The site on this archaeal SCP2 domain-containing protein posed a problem of mixed chemistry. Its helices exposed valine, methionine and phenylalanine side chains close to glutamines, lysines and a loop aspartate, so an antibody Fv had to bury nonpolar surface while accommodating polar groups that are costly to take out of water. All structures and binding outcomes described here were computed, not measured.

The target sequence: MGSRDVLASIVEKVNSSGIGEKELSGFNKTFQFKVSDASPFYVKIENGKVSLNDGEAQSPSATISATDALLTDLFNGKVDAVAAFMQGKLRVSGDIFSAQKLTSIVGKYRK

The starting Fv: VH: QVQLVQSGAEVKKPGSSVKVSCKASGGTLIIVYFHWVRQAPGQGLEWIGRINLNFGGTNYNQKFKGRATITADKSTSTAYMELSSLRSEDTAVYYCARFEFDFKTPSEYWGQGTLVTVSS VL: QIQLTQSPSSLSASVGDRVTITCSASSSVDSVYWYQQKPGKAPKAWIYYTNILASGVPSRFSGSGSGTDYTLTISSLQPEDFATYYCQQSYYTPYTFGGGTKVEIK

Predicted structure:
């Protein structure tokens, strides 16, 4: 099961939660995932709702670049994002602080 | 420099719960995590879990998931760890550690420890 | 979870000696931390991400390694260096620690 499928499950949980909509109020961001060995996808958070989309966003707030295996492990909470970033395996450009909030949202709603 | 002060030692009966606090003073970096680690008498170190102070996301060692709850109050820079269904094997010094990261330089500070003794 | 084995578990050395401590992981990790702990005290972060010295750590300390094998080296042991040293992997959850290496006065 690849990184997109794992993230899709998390996104479904966020959208079905009333708490997710409240927490995401005013957090309007787009996160592009550039996957070195799989197709790109992006997450758009707008008006308290999260969408997972194939391909490339026009003007992403941040771009996250990694292998599919690393993203899968990150989304499942098996690998530390700061450690991966420090080792150059996870690259983030643009609004890095907002990407950190995405990491926390993923952590809260995984499983 | 960041200083961490933990709540005082506790003596608990098996089956009860304990909640340890860890208040930070000073320090502010972009990414802040509080970790909880314990050390049984004469033993090594064991990671319990962590919380992102900025946004509240948690990660737990599965050994403690279901018994450990880590929370934080961002307004007071205080992290908490509650451990339920205590047993004698939970007797240990419980440490908090505050990890700070500004996308270049890591820094990590440890509290003084809180002895929790579980005995009948 | 990833098991870390430190070697030796204890050692005796004299001031001025070169000391090497090893940390071996059960499967590949990307980096380790090192902690120093003196009796009755909290651990102190000593080395981050294999080879980045924490603030205030003397340059006689160094870290190296990759994959499964990591080392902490003290080039010339000083009286204040007698302590227990722990490695920790912080790449995969749960984070795990080695069993420690106690460095004692010979």
């Amino acid at each position: 099961m690849g990184s997109r499928d794992v993230l899709a499950s998390i996104v479904e949980k966020v959208n079905s939660s009333g708490i997710g909509e409240k927490e995401l109020s005013g957090f309007n961001k787009t996160f592009q995932f550039k996957v070195s060995d799989a197709s790109p996808f992006y997450v758009k958070i707008e008006n308290g709702k999260v969408s997972l989309n194939d391909g490339e966003a026009q003007s992403p707030s941040a771009t996250i670049s990694a292998t599919d295996a690393l993203l899968t492990d990150l989304f499942n909470g098996k690998v530390d994002a700061v450690a991966a970033f420090m080792q150059g395996k996870l690259r983030v450009s643009g609004d890095i602080f907002s990407a950190q909030k995405l990491t926390s949202i993923v952590g809260k709603y995984r499983k | 420099q960041v200083q961490l002060v933990q709540s005082g030692a506790e003596v608990k009966k098996p089956g009860s719960s304990v909640k340890v606090s860890c208040k930070a003073s000073g320090g502010t970096l972009i990414i802040v995590y509080f970790h909880w680690v314990r050390q049984a008498p004469g033993q090594g170190l064991e990671w319990i879990g962590r919380i992102n102070l900025n946004f509240g996301g948690t990660n737990y060692n599965q050994k403690f998931k279901g018994r450990a709850t880590i929370t934080a109050d961002k307004s007071t820079s205080t992290a908490y760890m509650e451990l339920s269904s205590l047993r004698s094997e939970d007797t240990a010094v419980y440490y908090c550690a505050r990890f700070e990261f500004d996308f270049k330089t890591p820094s990590e500070y440890w509290g003084q420890g809180t002895l929790v003794t579980v005995s009948s | 979870q990833i098991q870390l084995t430190q070697s030796p578990s204890s050692l005796s050395a004299s001031v001025g000696d070169r000391v090497t401590i090893t940390c071996s992981a059960s499967s590949s990790v990307d980096s380790v931390y090192w902690y120093q702990q003196k009796p009755g005290k909290a651990p102190k972060a000593w080395i981050y991400y294999t080879n980045i010295l924490a603030s205030g750590v003397p340059s006689r300390f160094s870290g190296s390694g990759s994959g499964t094998d990591y080392t902490l080296t003290i080039s010339s042991l000083q009286p204040e260096d007698f302590a227990t040293y722990y490695c920790q992997q912080s790449y995969y959850t749960p984070y795990t620690f080695g069993g420690g290496t106690k460095v004692e006065i010979k």

Numbering is sequential along each chain and follows no antibody scheme. At the start, heavy-chain Phe99, Phe101 and Phe103 together covered target Val82, Phe85, Met86 and Ile96. Light-chain Tyr91 lay over target Val79, Ala83 and Ala84, while heavy-chain Arg50 and light-chain Tyr95 engaged target Asp80. Each step made substitutions in the running best, initially this design.

Step 1 made heavy-chain F55E and light-chain Y92R, and predicted affinity declined sharply. Heavy-chain Phe55 had rested against target Phe97, Gln100, Lys101 and Ser104, and light-chain Tyr92 against target Val79. The variant could not be placed reliably on the target. Trading rings for charges probably cost nonpolar packing, though either substitution could have been responsible.

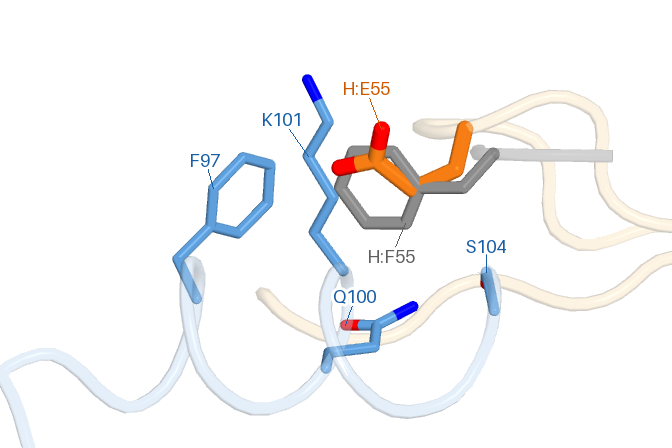
Heavy-chain F55E is shown with the old side chain gray, the new one orange, and target Phe97, Gln100, Lys101 and Ser104 blue. Here and below, any dashes link polar atoms that lie close in one sampled model; a bond that most other predictions lack is treated as absent in the text.

Under heavy-chain N52D, in step 2, interaction with the target was predicted to be favoured. The asparagine had only grazed target Gln100 and Ser104, whereas aspartate hydrogen-bonded to both, plausibly because a carboxylate is a stronger acceptor than an amide. Heavy-chain Tyr33 also settled against target Val82. The substitution was carried forward.

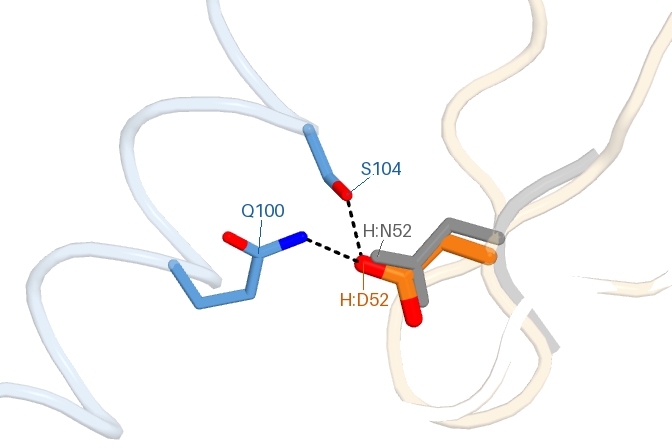
Heavy-chain N52D is shown with target Gln100 and Ser104.

Step 3 combined heavy-chain F34V with light-chain D30Y, and modelled affinity came out ahead of the running best. Light-chain Asp30 had touched target Gln87 and formed a salt bridge with target Lys89. Tyrosine packed against both, as light-chain Tyr91 now did too. Broader packing may have outweighed the ion pair, but heavy-chain position 34, without steady target contact in either form, could have helped indirectly. Both substitutions were kept.

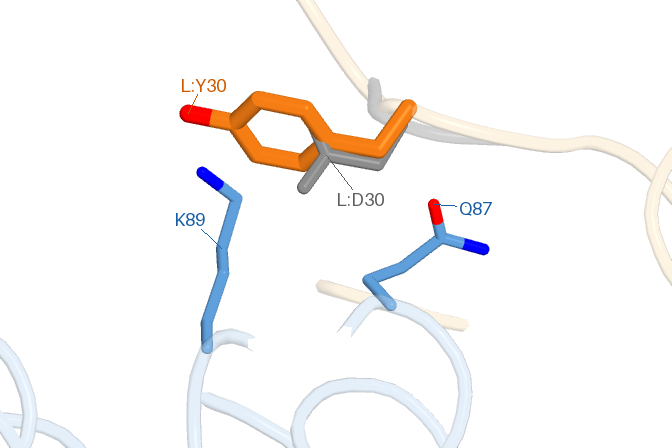
Light-chain D30Y is shown with target Gln87 and Lys89.

For light-chain Y49K, in step 4, predicted affinity fell steeply. Lysine still reached target Met86, but a flexible, charged side chain probably covered methionine less well than a ring. Elsewhere, heavy-chain Pro106 gained contact with that methionine, while heavy-chain Leu29 left target Phe97 and hydrogen bonds to target Ser104 and Gly77 disappeared.

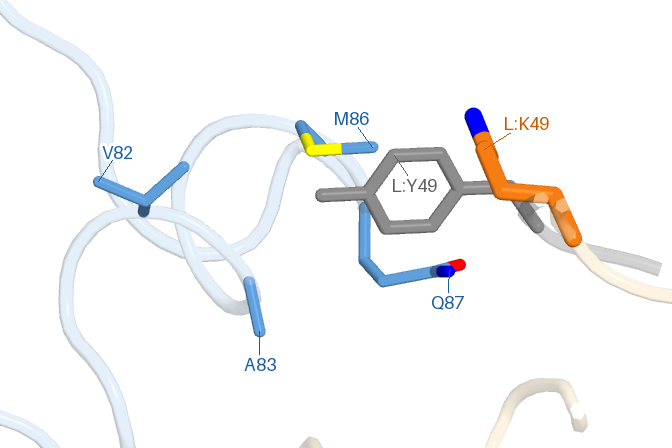
Light-chain Y49K is shown with target Val82, Ala83, Met86 and Gln87.

Under heavy-chain Y33D and light-chain S31T, in step 5, binding was predicted to be disfavoured. Heavy-chain Tyr33 had packed against target Val82 and hydrogen-bonded to target Gln100. Aspartate did neither and sat near target Asp80, suggesting repulsion between like charges. Light-chain Thr31 made fuller contact with target Gln87 than serine had, but the pair was dropped.

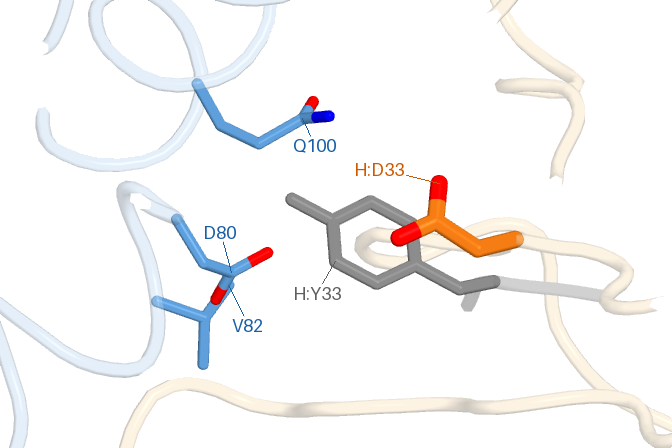
Heavy-chain Y33D is shown with target Asp80, Val82 and Gln100.

Step 6 introduced heavy-chain Y33E/F55Q, whose computed affinity came out far behind the running best. No dependable binding geometry emerged. The two rings had together covered target Val82, Phe97, Gln100, Lys101 and Ser104, a surface that flexible polar replacements presumably fitted poorly.

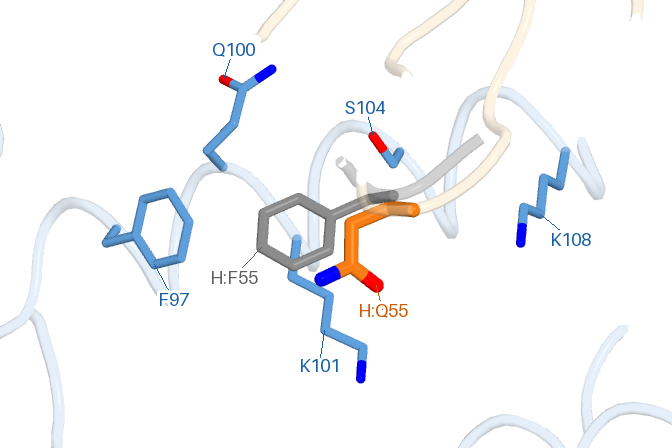
Heavy-chain F55Q, laid onto the earlier design's pose, is shown with target Phe97, Gln100, Lys101, Ser104 and Lys108.

For light-chain Y49F/T93L, in step 7, predicted affinity improved. Phenylalanine kept the contact with target Met86. Leucine gave up threonine's hydrogen bond to the backbone of target Gly77 but preserved the backbone-to-backbone bond with target Lys78. Heavy-chain Asn59 also released target Gly77, while heavy-chain Gly57 gained a backbone hydrogen bond to target Ser104. These exchanges did not clearly explain the gain or assign it to one substitution. Both were carried forward.

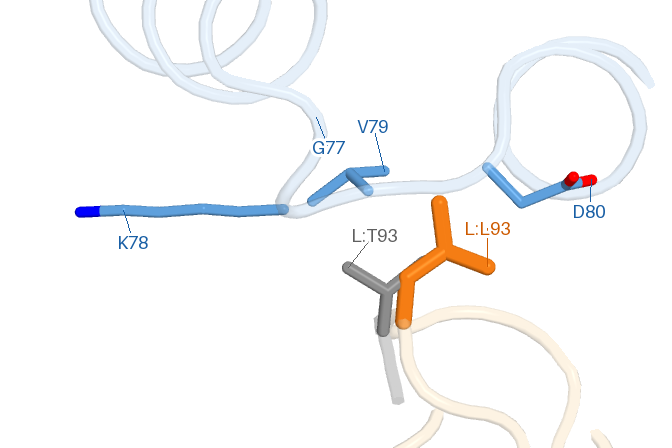
Light-chain T93L is shown with target Gly77, Lys78, Val79 and Asp80.

Under heavy-chain F101N and light-chain Y91N, in step 8, interaction was predicted to be strongly disfavoured. Heavy-chain Phe101 had covered target Val82, Phe85 and Met86, and light-chain Tyr91 had stretched across target Val79, Ala83, Ala84, Gln87 and Lys89. The variant found no convincing position on the target, probably because small amides could not replace so much central packing.

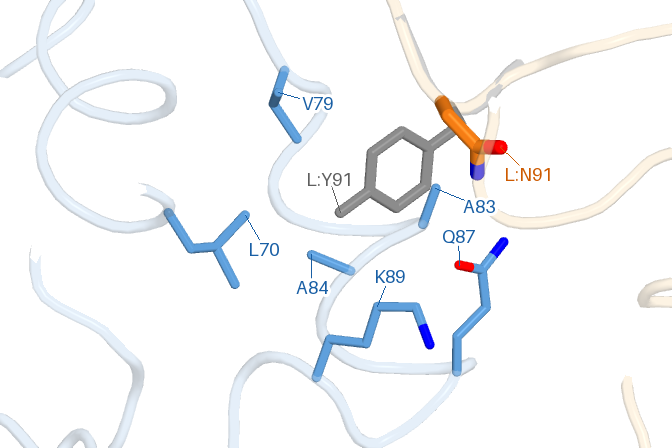
Light-chain Y91N is shown with target Leu70, Val79, Ala83, Ala84, Gln87 and Lys89.

Step 9 paired heavy-chain Y33S with light-chain Y92F, and modelled affinity came out behind the running best. Light-chain Phe92 still met target Val79, but heavy-chain Ser33 lost the tyrosine's contacts with target Val82 and Gln100. That made the serine the likelier cause, although it was not tested alone.

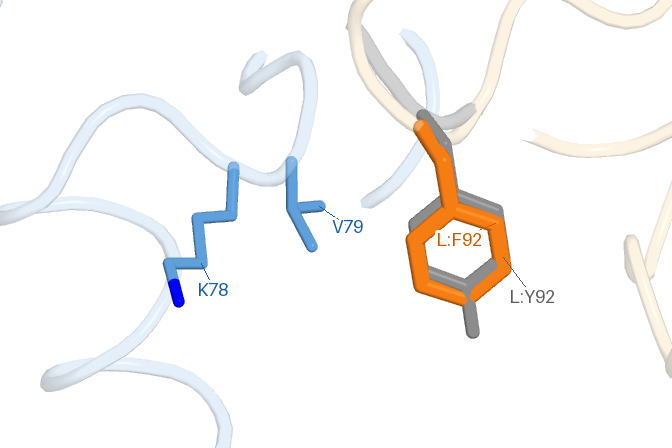
Light-chain Y92F is shown with target Lys78 and Val79.

For heavy-chain D52T with light-chain F49W, in step 10, predicted affinity declined greatly. Heavy-chain positions 52 and 33 both lost their hydrogen bonds to target Gln100. Tryptophan reached target Gln87 as well as Met86, but that wider contact did not rescue the pair. The lost bonds, the bulkier ring or both may have been at fault.

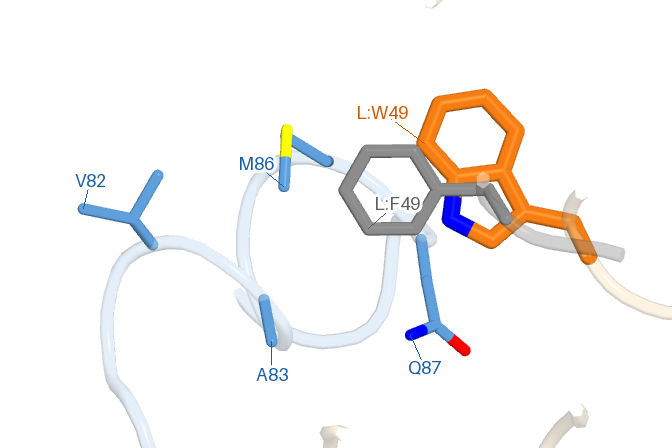
Light-chain F49W is shown with target Val82, Ala83, Met86 and Gln87.

Under heavy-chain F55D, in step 11, binding was expected to be disfavoured. The ring had packed against target Phe97, Gln100 and Lys101, whereas aspartate lay only against target Ser104, and neighbouring heavy-chain contacts also lapsed. Together with the glutamate and glutamine variants, this single substitution suggested that the position needed a large nonpolar face.

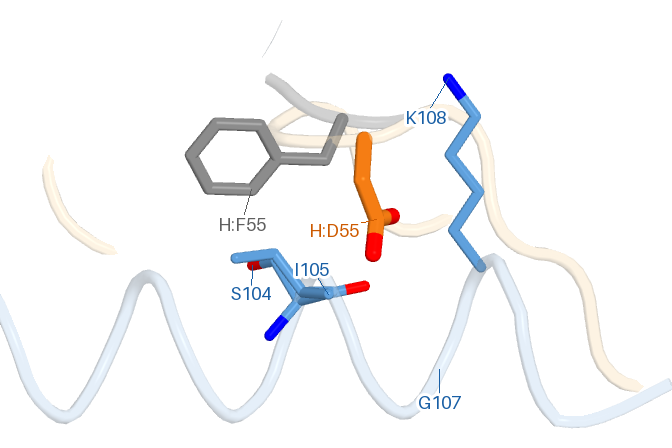
Heavy-chain F55D is shown with target Ser104, Ile105, Gly107 and Lys108, the old binder laid onto the new pose.

Step 12 made light-chain Y30E/F49Y, and computed affinity came out about even with the running best, which was retained. Glutamate kept the packing against target Gln87 and Lys89 and restored a salt bridge to the lysine, although light-chain Tyr91 lost contact with it. Light-chain Tyr49 touched target Ala83 as well as Met86. The substitutions may each have been neutral or may have cancelled.

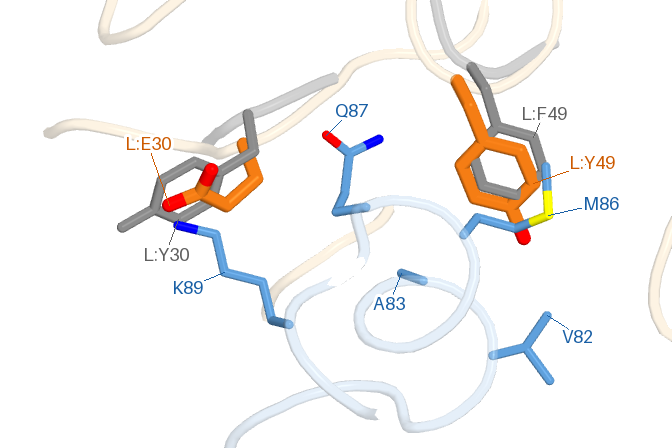
Light-chain Y30E/F49Y is shown with target Val82, Ala83, Met86, Gln87 and Lys89.

For heavy-chain L29V with light-chain Y95H, in step 13, predicted affinity held roughly steady. The shorter valine lost steady contact with target Phe97, and histidine kept the hydrogen bond to target Asp80 without tyrosine's packing. New contacts from light-chain Leu93 to target Val79 and Asp80 may have compensated. Neither substitution was kept.

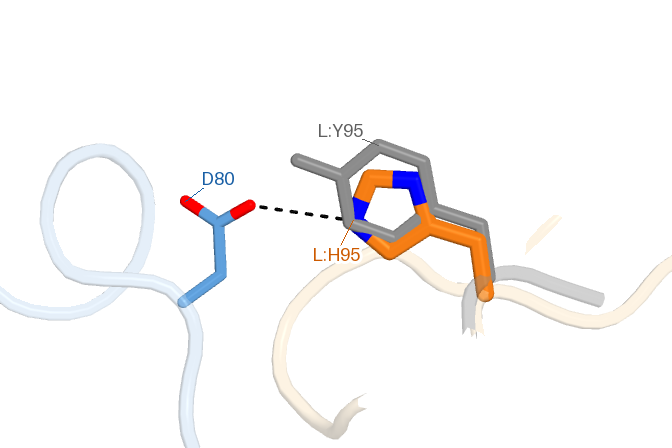
Light-chain Y95H is shown with target Asp80.

Under heavy-chain I31S and light-chain L93Q, in step 14, interaction was predicted to be heavily disfavoured. Serine retained isoleucine's contact with target Gln100 but lost target Val82, and heavy-chain Leu29 and Phe55 left target Phe97. Glutamine kept the backbone bond to target Lys78 and added packing there, so the lost heavy-chain packing seemed the more probable cause.

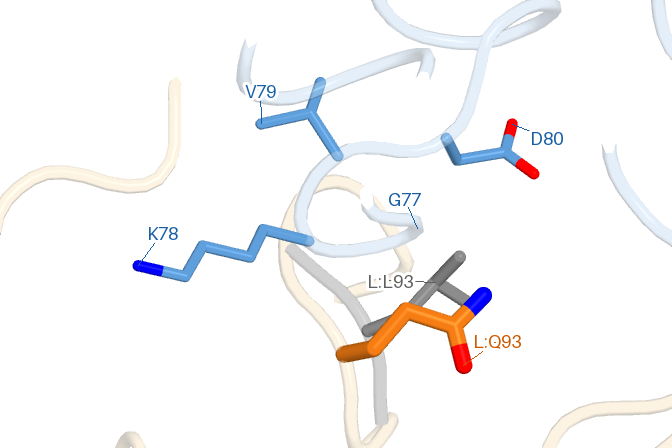
Light-chain L93Q is shown with target Gly77, Lys78, Val79 and Asp80.

Step 15 introduced light-chain S31G/L93P, whose modelled affinity came out far behind the running best. Proline touched target Val79, but the backbone bond to target Lys78 was gone. Proline lacks an amide hydrogen and restricts the backbone, which plausibly broke that pairing. Glycine, like serine, only brushed target Gln87, though it may have loosened its own loop.

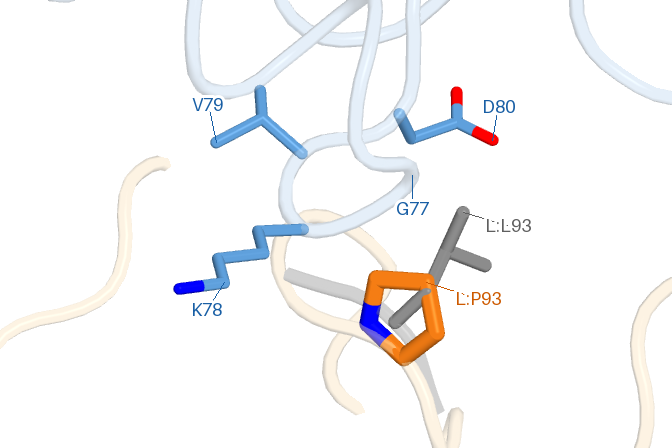
Light-chain L93P is shown with target Gly77, Lys78, Val79 and Asp80.

For light-chain Y30F, in step 16, predicted affinity stayed about level, and the running best was unchanged. Phenylalanine lay against target Gln87 and Lys89 as tyrosine had, suggesting that the hydroxyl contributed little.

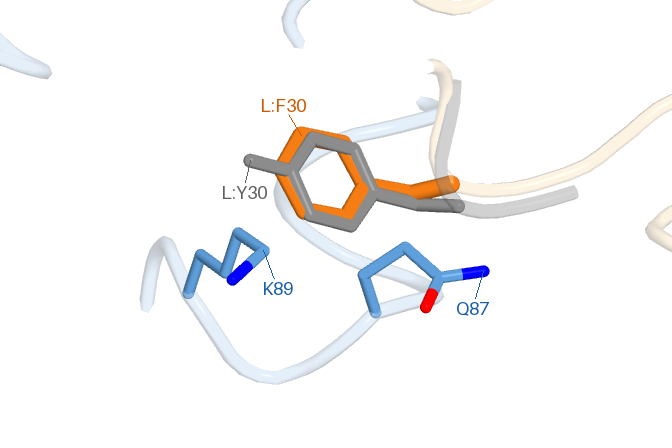
Light-chain Y30F is shown with target Gln87 and Lys89.

The best design overall came from step 7, carrying heavy-chain F34V/N52D and light-chain D30Y/Y49F/T93L. It was predicted to bind far better than the start, with a confidently modelled interface.

Its sequence: VH: QVQLVQSGAEVKKPGSSVKVSCKASGGTLIIVYVHWVRQAPGQGLEWIGRIDLNFGGTNYNQKFKGRATITADKSTSTAYMELSSLRSEDTAVYYCARFEFDFKTPSEYWGQGTLVTVSS VL: QIQLTQSPSSLSASVGDRVTITCSASSSVYSVYWYQQKPGKAPKAWIYFTNILASGVPSRFSGSGSGTDYTLTISSLQPEDFATYYCQQSYYLPYTFGGGTKVEIK

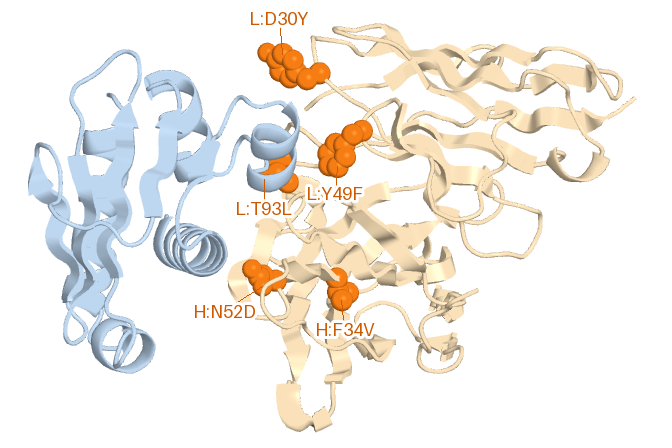
The whole final complex is shown with the target pale blue, the binder pale orange, and side chains that differ from the start as orange spheres.

The predictions favoured a binder that covered the target's nonpolar stretch from Val79 to Met86 with large side chains: heavy-chain Ile31, Tyr33 and Phe101, and light-chain Tyr91. Evidence for these came from paired substitutions, while heavy-chain Phe99 and Phe103 shared the patch but were never varied. Single substitutions supported phenylalanine at heavy-chain 55 against target Phe97, aspartate at heavy-chain 52 beside target Gln100, and a six-membered ring at light-chain 49 against target Met86. Light-chain 30 tolerated tyrosine, phenylalanine or, in a pair, glutamate, all reaching target Gln87 and Lys89. The favoured design also preserved the backbone bond from light-chain 93 to target Lys78, and gave target Asp80 two partners, heavy-chain Arg50 and a hydrogen-bonding side chain at light-chain 95.

The predictions argued against replacing the central packing residues with small, polar or charged ones, particularly acids at heavy-chain 33 or 55 and lysine at light-chain 49. Less certainly, because each came with another substitution, they also disfavoured threonine at heavy-chain 52, tryptophan at light-chain 49 and proline at light-chain 93.